Designing a minibinder for a WXG100 family protein from Microbacterium

A site made of helices poses a particular chemical problem. Most of its backbone hydrogen bonds are already satisfied, so a binder has to recognize it largely through side chains, covering the greasy ones without stranding charged ones away from water. The target here is such a protein, a WXG100 family type VII secretion target from Microbacterium, and the binder is an 84-residue minibinder.

Target sequence, possibly one domain of the protein: MLQTSFSPLSYATTRLAAVRSECDAISLDLLATASSVQWESEAAGHFQAQVWNRISEISAVGELAAQVMYSVMAQTEEGSS

Starting binder: MDDKKKSLLNIVIKYWRIQLKAYKDFVKEGLDDDSSTPRRIERRFQRIDLLLFEIIIPFIDDDDDDDDDDDDEDVKIFKELIDD

The predicted pose of the binder on its target:
Amino acid sequence: MLQTSFSPLSYATTRLAAVRSECDAISLDLLATASSVQWESEAAGHFQAQVWNRISEISAVGELAAQVMYSVMAQTEEGSS
Amino acid sequence: MDDKKKSLLNIVIKYWRIQLKAYKDFVKEGLDDDSSTPRRIERRFQRIDLLLFEIIIPFIDDDDDDDDDDDDEDVKIFKELIDD
Repeated sequence: MLQTSFSPLSYATTRLAAVRSECDAISLDLLATASSVQWESEAAGHFQAQVWNRISEISAVGELAAQVMYSVMAQTEEGSS
Repeated sequence: MDDKKKSLLNIVIKYWRIQLKAYKDFVKEGLDDDSSTPRRIERRFQRIDLLLFEIIIPFIDDDDDDDDDDDDEDVKIFKELIDD
């Protein structure tokens, strides 16, 4: 099987897909960590708020990576140069 | 390949760097312990950083010109970090 055109776009989409997958994994790990640490004190509310902020921010990074990946793939398919 | 696609990738990387810095501060300040759970999460963040770095490598390779100065400041800082 001779595939002579390894484009940089193919590497980028593969890496961006991996970035999205790792972002999702981090969000799950942060959620699991906050749930399992058992901080039932009301004084721990600051930590939980920060965990939710981190989950939101990491999810946004993952979505941006996926959007860039889809944009690259769409241009490759629609590109009639 | 396109300049606009490169700009979008740079935005993702810049946004990630900001989030990584905030995360490091959060873990370091909030968890003073040597718990294995924060270290597992930190390793995942480091893996994303490596993945994003691998996306940048082809652009760094394009910088193989005879450059004395006028380098990107980000490239210069990164070069100092990986000094032998």

All structures and outcomes below are computed predictions, plausible but untested by experiment. The starting design has no reliable placement on the target. Each candidate makes replacements in the best design so far and is compared with it.

1. A22V/L31A/R47F ranks worse than the starting design. It enlarges a side chain in the binder's first helix, trims a loop leucine and exchanges a charge in the second helix for an aromatic ring. Neither design docks convincingly, so contacts cannot explain the difference. The starting design stays.

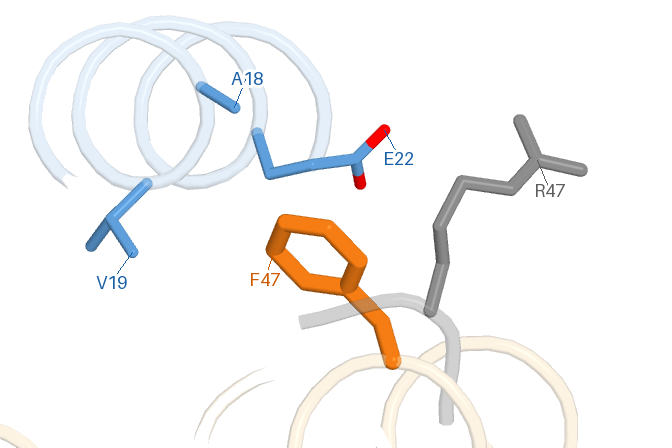
R47F near target Ala18, Val19 and Glu22, with the old side chain in gray, the new one in orange and target residues in blue. Only one of the repeated predictions is pictured each time, with dashes for its possible hydrogen bonds; the text counts only contacts that most of the models share.

2. L9Y/V12L/G30Y ranks better, and the binder now takes a defined position. All three residues lie in its first helix. Leu12 rests against target Leu64 and Ala65, Tyr30 meets target His46, Phe47 and Gln50, and Tyr9 only grazes target Val68. The longer leucine and a ring in place of glycine plausibly supply nonpolar contact at well-separated points, though their contributions cannot be told apart. All three are carried forward.

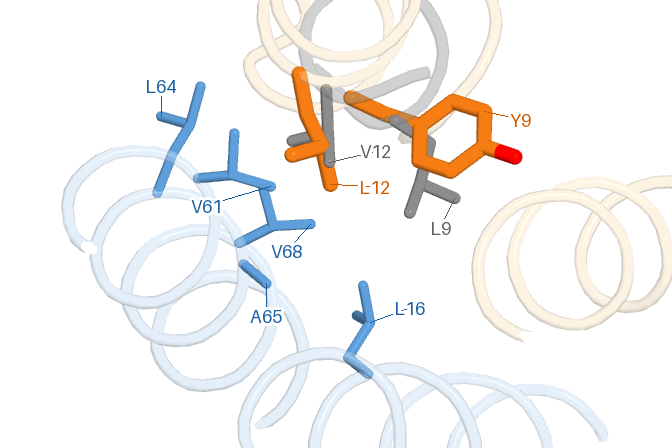
V12L and L9Y with target Leu16, Val61, Leu64, Ala65 and Val68.

3. Y30L/D74N ranks far worse and is dropped. Binder Tyr30 lies against target His46, Phe47 and Gln50 beforehand, whereas Asp74, in the binder's third helix, has no lasting contact. Afterward there is no dependable docking. Losing the ring is the likelier cause, since leucine offers less flat surface to aromatic neighbors, but the two changes are not tested separately.

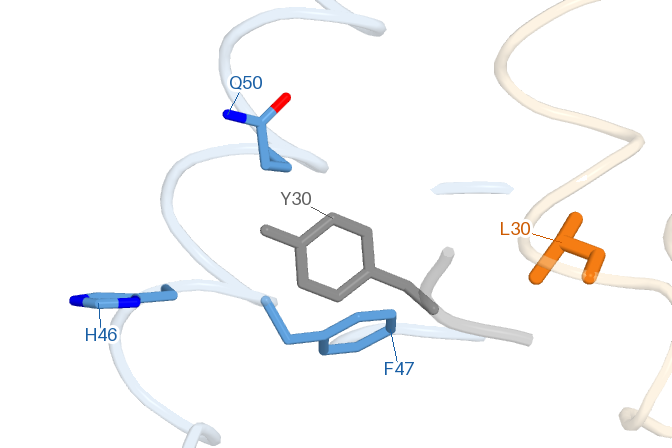
Y30L overlaid on the earlier design's pose, beside target His46, Phe47 and Gln50.

4. With L51M/E54K, the design ranks far worse. In the binder's second helix, Leu51 covers target Arg15, Ala18 and Val19, while Glu54 touches target Tyr11 and forms a salt bridge with target Arg15. Lysine would put like charges together, and methionine is more flexible than leucine. Either could explain why the candidate has no settled position, and neither is kept.

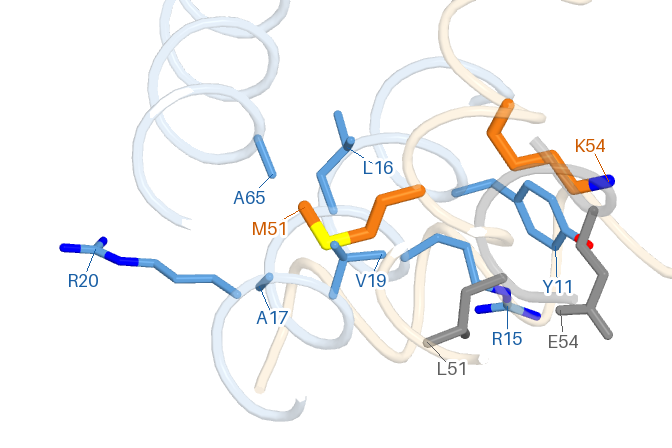
L51M/E54K overlaid on the earlier pose, with target residues including Tyr11, Arg15 and Val19.

5. L8Q/Y9N/L12F also ranks far worse, leaving the best design so far unchanged. Binder Leu8 contacts target Val68, binder Tyr9 brushes the same valine, and binder Leu12 sits on target Leu64 and Ala65. The candidate loses its defined placement. Polar amides probably suit this greasy patch poorly, and phenylalanine may crowd it.

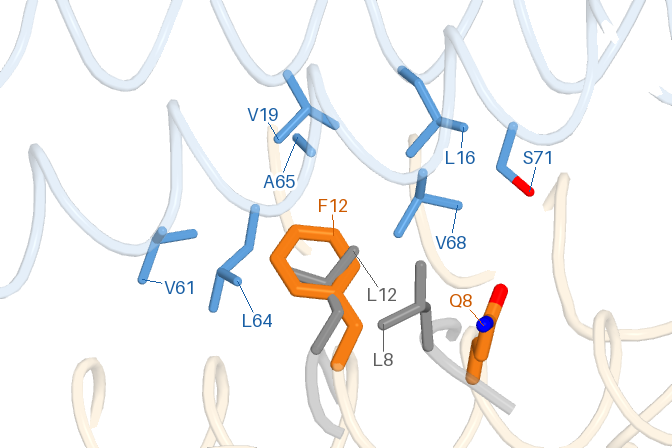
L12F and L8Q with target residues including Leu64, Ala65 and Val68.

6. E29K/I55S ranks better, and both replacements are kept. Position 29, in the binder's first helix, makes no persistent contact with either side chain. In the second helix, Ile55 touches target Ala12, Arg15 and Leu16, while Ser55 touches only that leucine. Binder Pro58 also gains contact with target Pro8. A smaller residue at 55 may let the helix settle differently, although the charge reversal could contribute too.

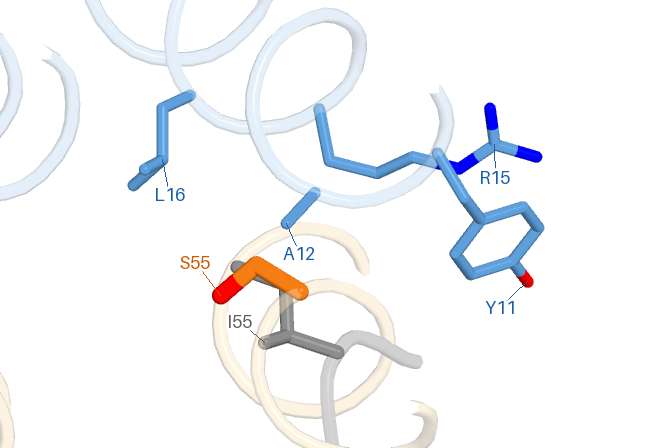
I55S beside target Tyr11, Ala12, Arg15 and Leu16.

7. The pair I41K/S55I ranks far worse and is discarded. Ile41, in the binder's second helix, nestles against target Ile26, Asp29 and Leu30, and binder Ser55 meets target Leu16. The candidate cannot be placed reliably. Because candidate 2 docks with isoleucine at 55, suspicion falls mainly on Lys41, which would bring a charge between hydrophobic side chains, even with an aspartate nearby.

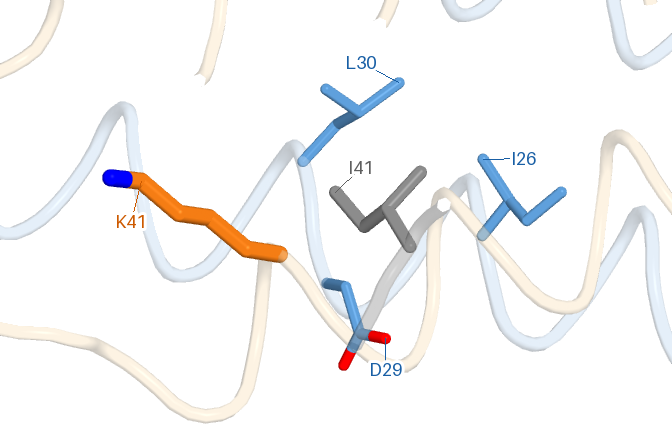
I41K superimposed on the earlier pose, near target Ile26, Asp29 and Leu30.

8. L8I/S55N ranks far worse. The original contacts are modest: binder Leu8 now just skims target Val68 and Ser71, and binder Ser55 lies against target Leu16. They do not readily explain why a clear docking arrangement disappears. Isoleucine branches near the backbone and asparagine is a poor helix former, so local geometry may matter. Leu8 and Ser55 stay.

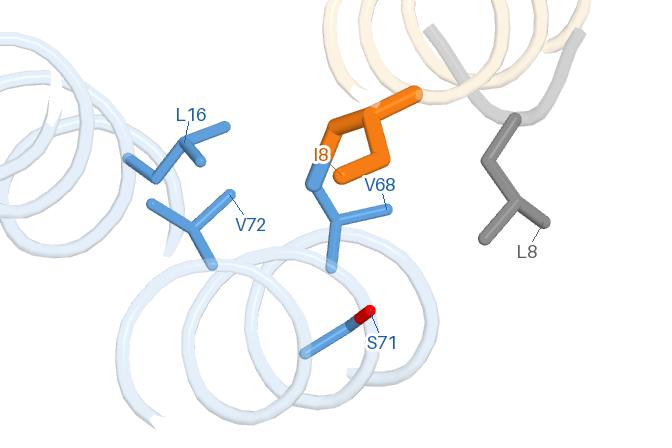
L8I with target Leu16, Val68, Ser71 and Val72.

9. K5T/P58A/D62A ranks better and becomes the best design so far. In the binder's first helix, the hydrogen bond from Lys5 to target Gln75 gives way to one from Thr5 to target Ser71. In the second, Ala58 keeps the proline's contacts with target Pro8 and Tyr11 and adds target Ala12. Binder Ala62 reaches target Pro8 and Leu9, where the aspartate has no steady partner. Elsewhere, binder Ser55 gains a hydrogen bond to the backbone of target Ala12, and binder Leu8 and Phe45 settle against target Val68 and Ile58, respectively. The alanines plausibly make a more regular helix with a close-fitting nonpolar face, but the gain belongs to the set.

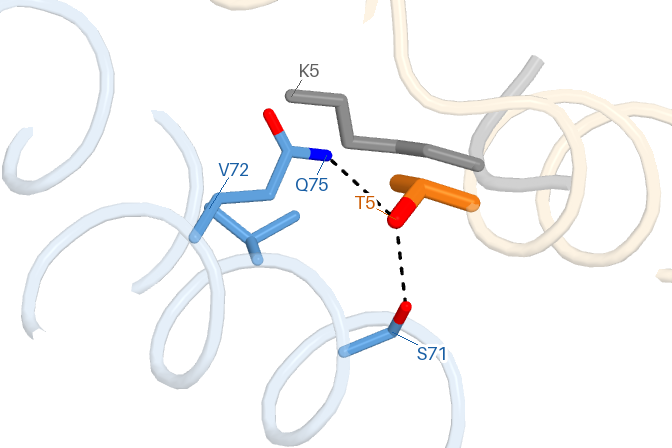
K5T beside target Ser71, Val72 and Gln75.

10. M1S/W16I ranks better, so both changes carry forward. Binder residue 1 is in a loop with no stable target contact before or after. In the first helix, Ile16 touches target Val61 just as the tryptophan does. Binder Tyr9 gains contact with target Val72, while binder Leu51 and Leu52 lose their packing against target Arg15 and Val19, respectively. Less bulk at 16 may let the helices seat differently, though these contacts alone do not explain the improvement.

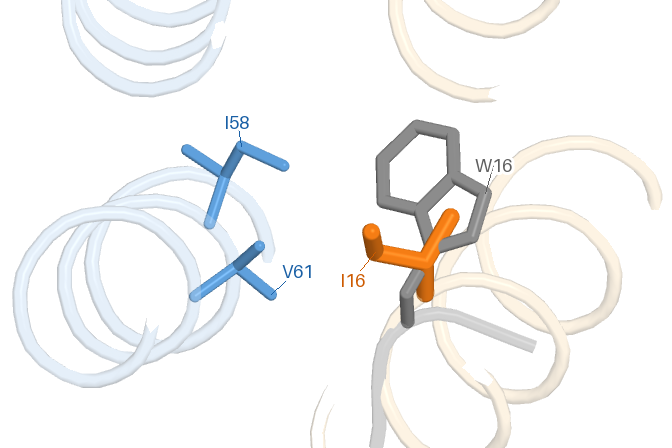
W16I next to target Ile58 and Val61.

11. F26I/R44A/S55A ranks far worse and is set aside. Phe26, in the binder's first helix, fits among target Phe47, Gln50, Val51 and Arg54. Arg44, in the second, forms salt bridges with target Glu22 and Asp29 and leans on target Ala25 and Ile26. The candidate removes that ring, that charge and the hydroxyl of binder Ser55, the residue bonded to the backbone of target Ala12. Any of these losses might account for its uncertain placement.

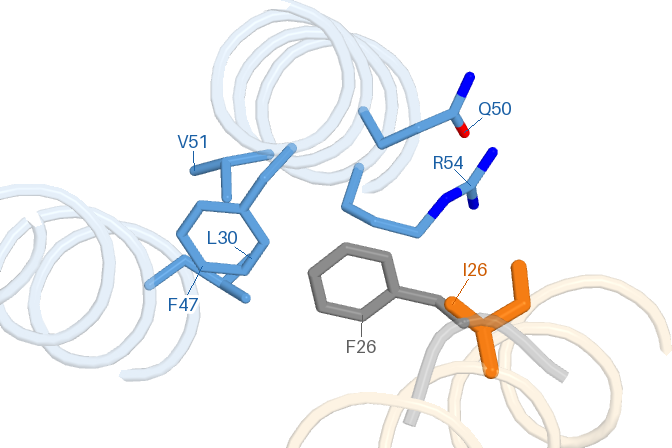
F26I overlaid on the earlier pose, among target Leu30, Phe47, Gln50, Val51 and Arg54.

12. For D2L/F26Y/F45R, the ranking is far worse, and nothing is kept. Asp2, in the binder's opening loop, hydrogen-bonds to target Gln75, which a leucine side chain cannot do. Tyrosine at 26 adds a hydroxyl near target Phe47 and Val51. Arginine puts a charge where binder Phe45 contacts target Ile26 and Ile58. No reliable complex emerges, perhaps because polar groups are costly to bury in these spots.

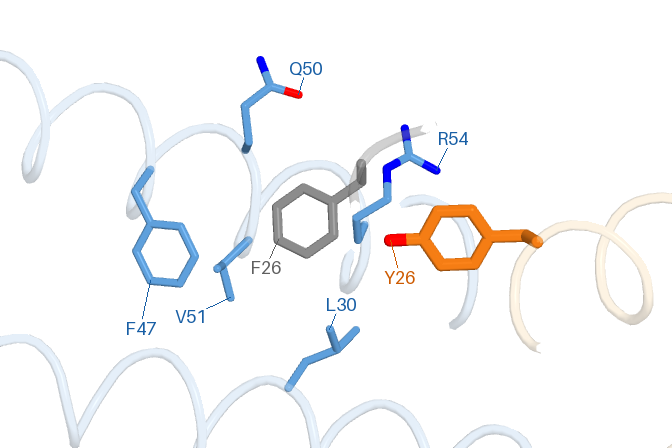
F26Y superimposed on the earlier pose, with target Leu30, Phe47, Gln50, Val51 and Arg54.

13. Y23F/D67I ranks about the same. Tyr23, in the binder's first helix, rests on target Leu30, while Phe23 makes only glancing contact with target Leu30 and Arg54. Binder Leu31 also loses touch with target Thr33. Binder loop position 67 has no consistent contact either way. The tyrosine hydroxyl appears dispensable, but the best design so far stays as it is.

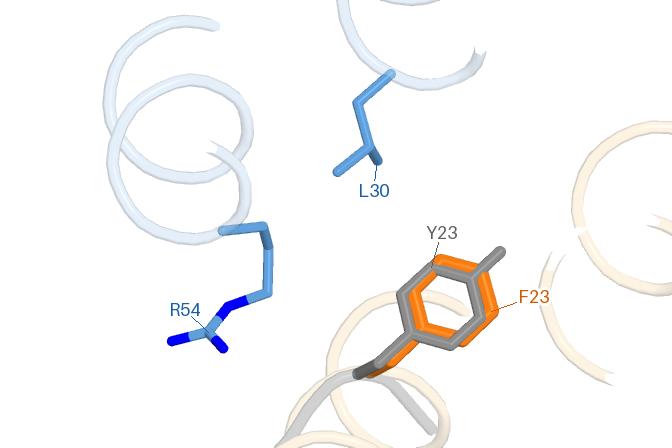
Y23F near target Leu30 and Arg54.

14. F26V/I48R/L52I ranks far worse and is not adopted. Valine is probably too short to fill the space binder Phe26 occupies beside target Phe47, Gln50, Val51 and Arg54. In the binder's second helix, Ile48 lies on target Val19 and Glu22, and Leu52 lightly touches target Leu16 and Val19. Arginine at 48 could in principle pair with the glutamate, but would suit the valine poorly. With no trustworthy docking for the candidate, these remain inferences.

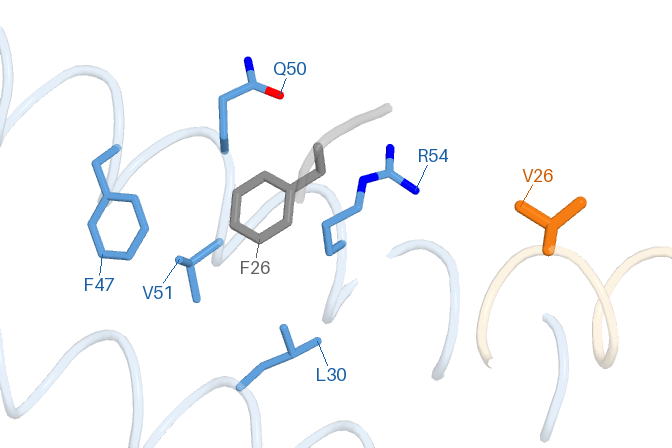
F26V laid over the earlier pose, beside target Leu30, Phe47, Gln50, Val51 and Arg54.

15. The combination L12I/Y15N/E54Y ranks far worse and is dropped. Binder Leu12 contacts target Leu64, Ala65 and Val68. A helical turn away, binder Tyr15 covers target Ala60, Val61 and Leu64 and hydrogen-bonds to target Glu57, a double role that asparagine is probably too short to play. E54Y also removes the salt bridge to target Arg15. The binder loses its defined position, and no single replacement can be blamed.

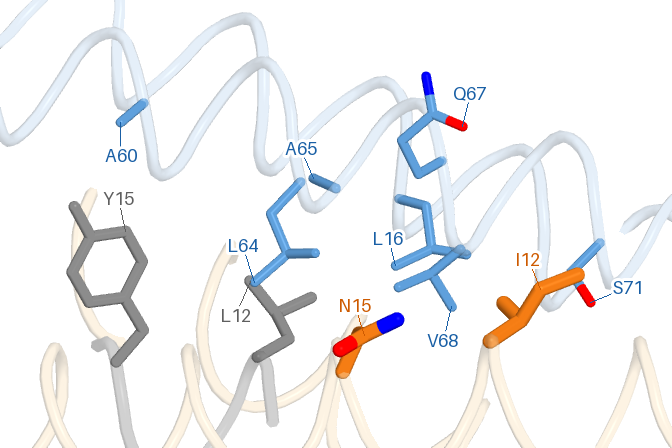
L12I and Y15N overlaid on the earlier pose, with target residues including Ala60, Leu64, Ala65 and Val68.

16. L8Y/F26M/F45Q ranks far worse, so none of it is retained. It puts a bulky ring where binder Leu8 meets target Val68, a flexible chain where binder Phe26 meets target Phe47 and its neighbors, and an amide where binder Phe45 meets target Ile26 and Ile58. Poorer hydrophobic fit is a reasonable guess for why no clear placement remains.

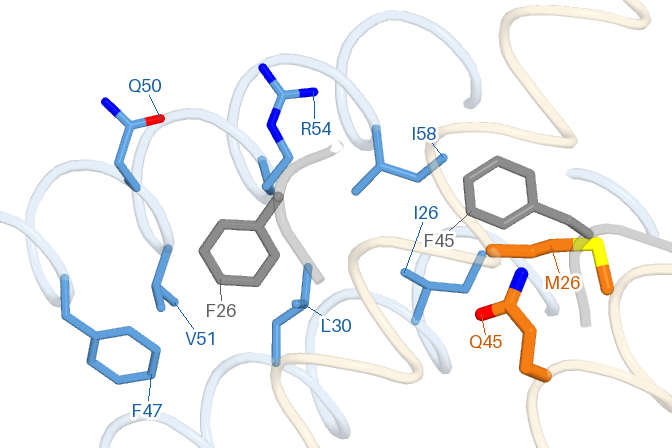
F26M and F45Q superimposed on the earlier pose, with target residues including Ile26, Phe47, Val51 and Ile58.

The best design overall is candidate 10, which carries M1S/K5T/L9Y/V12L/W16I/E29K/G30Y/I55S/P58A/D62A. It ranks far better than the start, and its interface is predicted with confidence.

Final binder: SDDKTKSLYNILIKYIRIQLKAYKDFVKKYLDDDSSTPRRIERRFQRIDLLLFESIIAFIDADDDDDDDDDDEDVKIFKELIDD

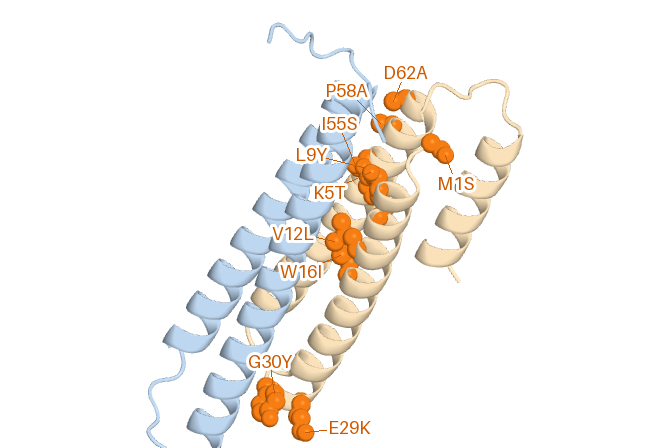
The final complex, with the target in pale blue, the binder in pale orange and side chains that differ from the start as orange spheres.

For this target, the predictions favor two binder helices presenting a long hydrophobic face, with polar partners alongside. On the first helix, aliphatic Leu8, Ile11, Leu12 and Ile16 follow the target's strip of Val61, Leu64, Ala65 and Val68. Binder Tyr9 extends that cover to target Val72, and aromatic Phe26 and Tyr30 meet the patch around target Phe47. Binder Asp2, Thr5, Tyr15 and Gln19 supply hydrogen bonds to target Gln75, Ser71, Glu57 and Arg54, respectively.

On the second helix, the favored pattern has nonpolar Ile41, Phe45, Ile48 and Leu51 along target Val19, Ile26, Leu30 and Ile58. Charges are complementary: binder Arg44 pairs with target Glu22 and Asp29, binder Arg47 with target Glu22, and binder Glu54 with target Arg15. Small side chains at binder positions 55, 58 and 62 suit the target stretch from Pro8 to Leu16, with serine at 55 reaching its backbone.

The predictions argue against polar or charged groups at binder positions 8, 41, 45 and 48, against removing the salt bridges, and against giving up the rings at 15, 26 and 30. Every candidate that replaces binder Leu12 or Phe26 ranks far worse, even with a similar residue. Since those replacements always come with others, the support is stronger for the overall pattern than for any single position.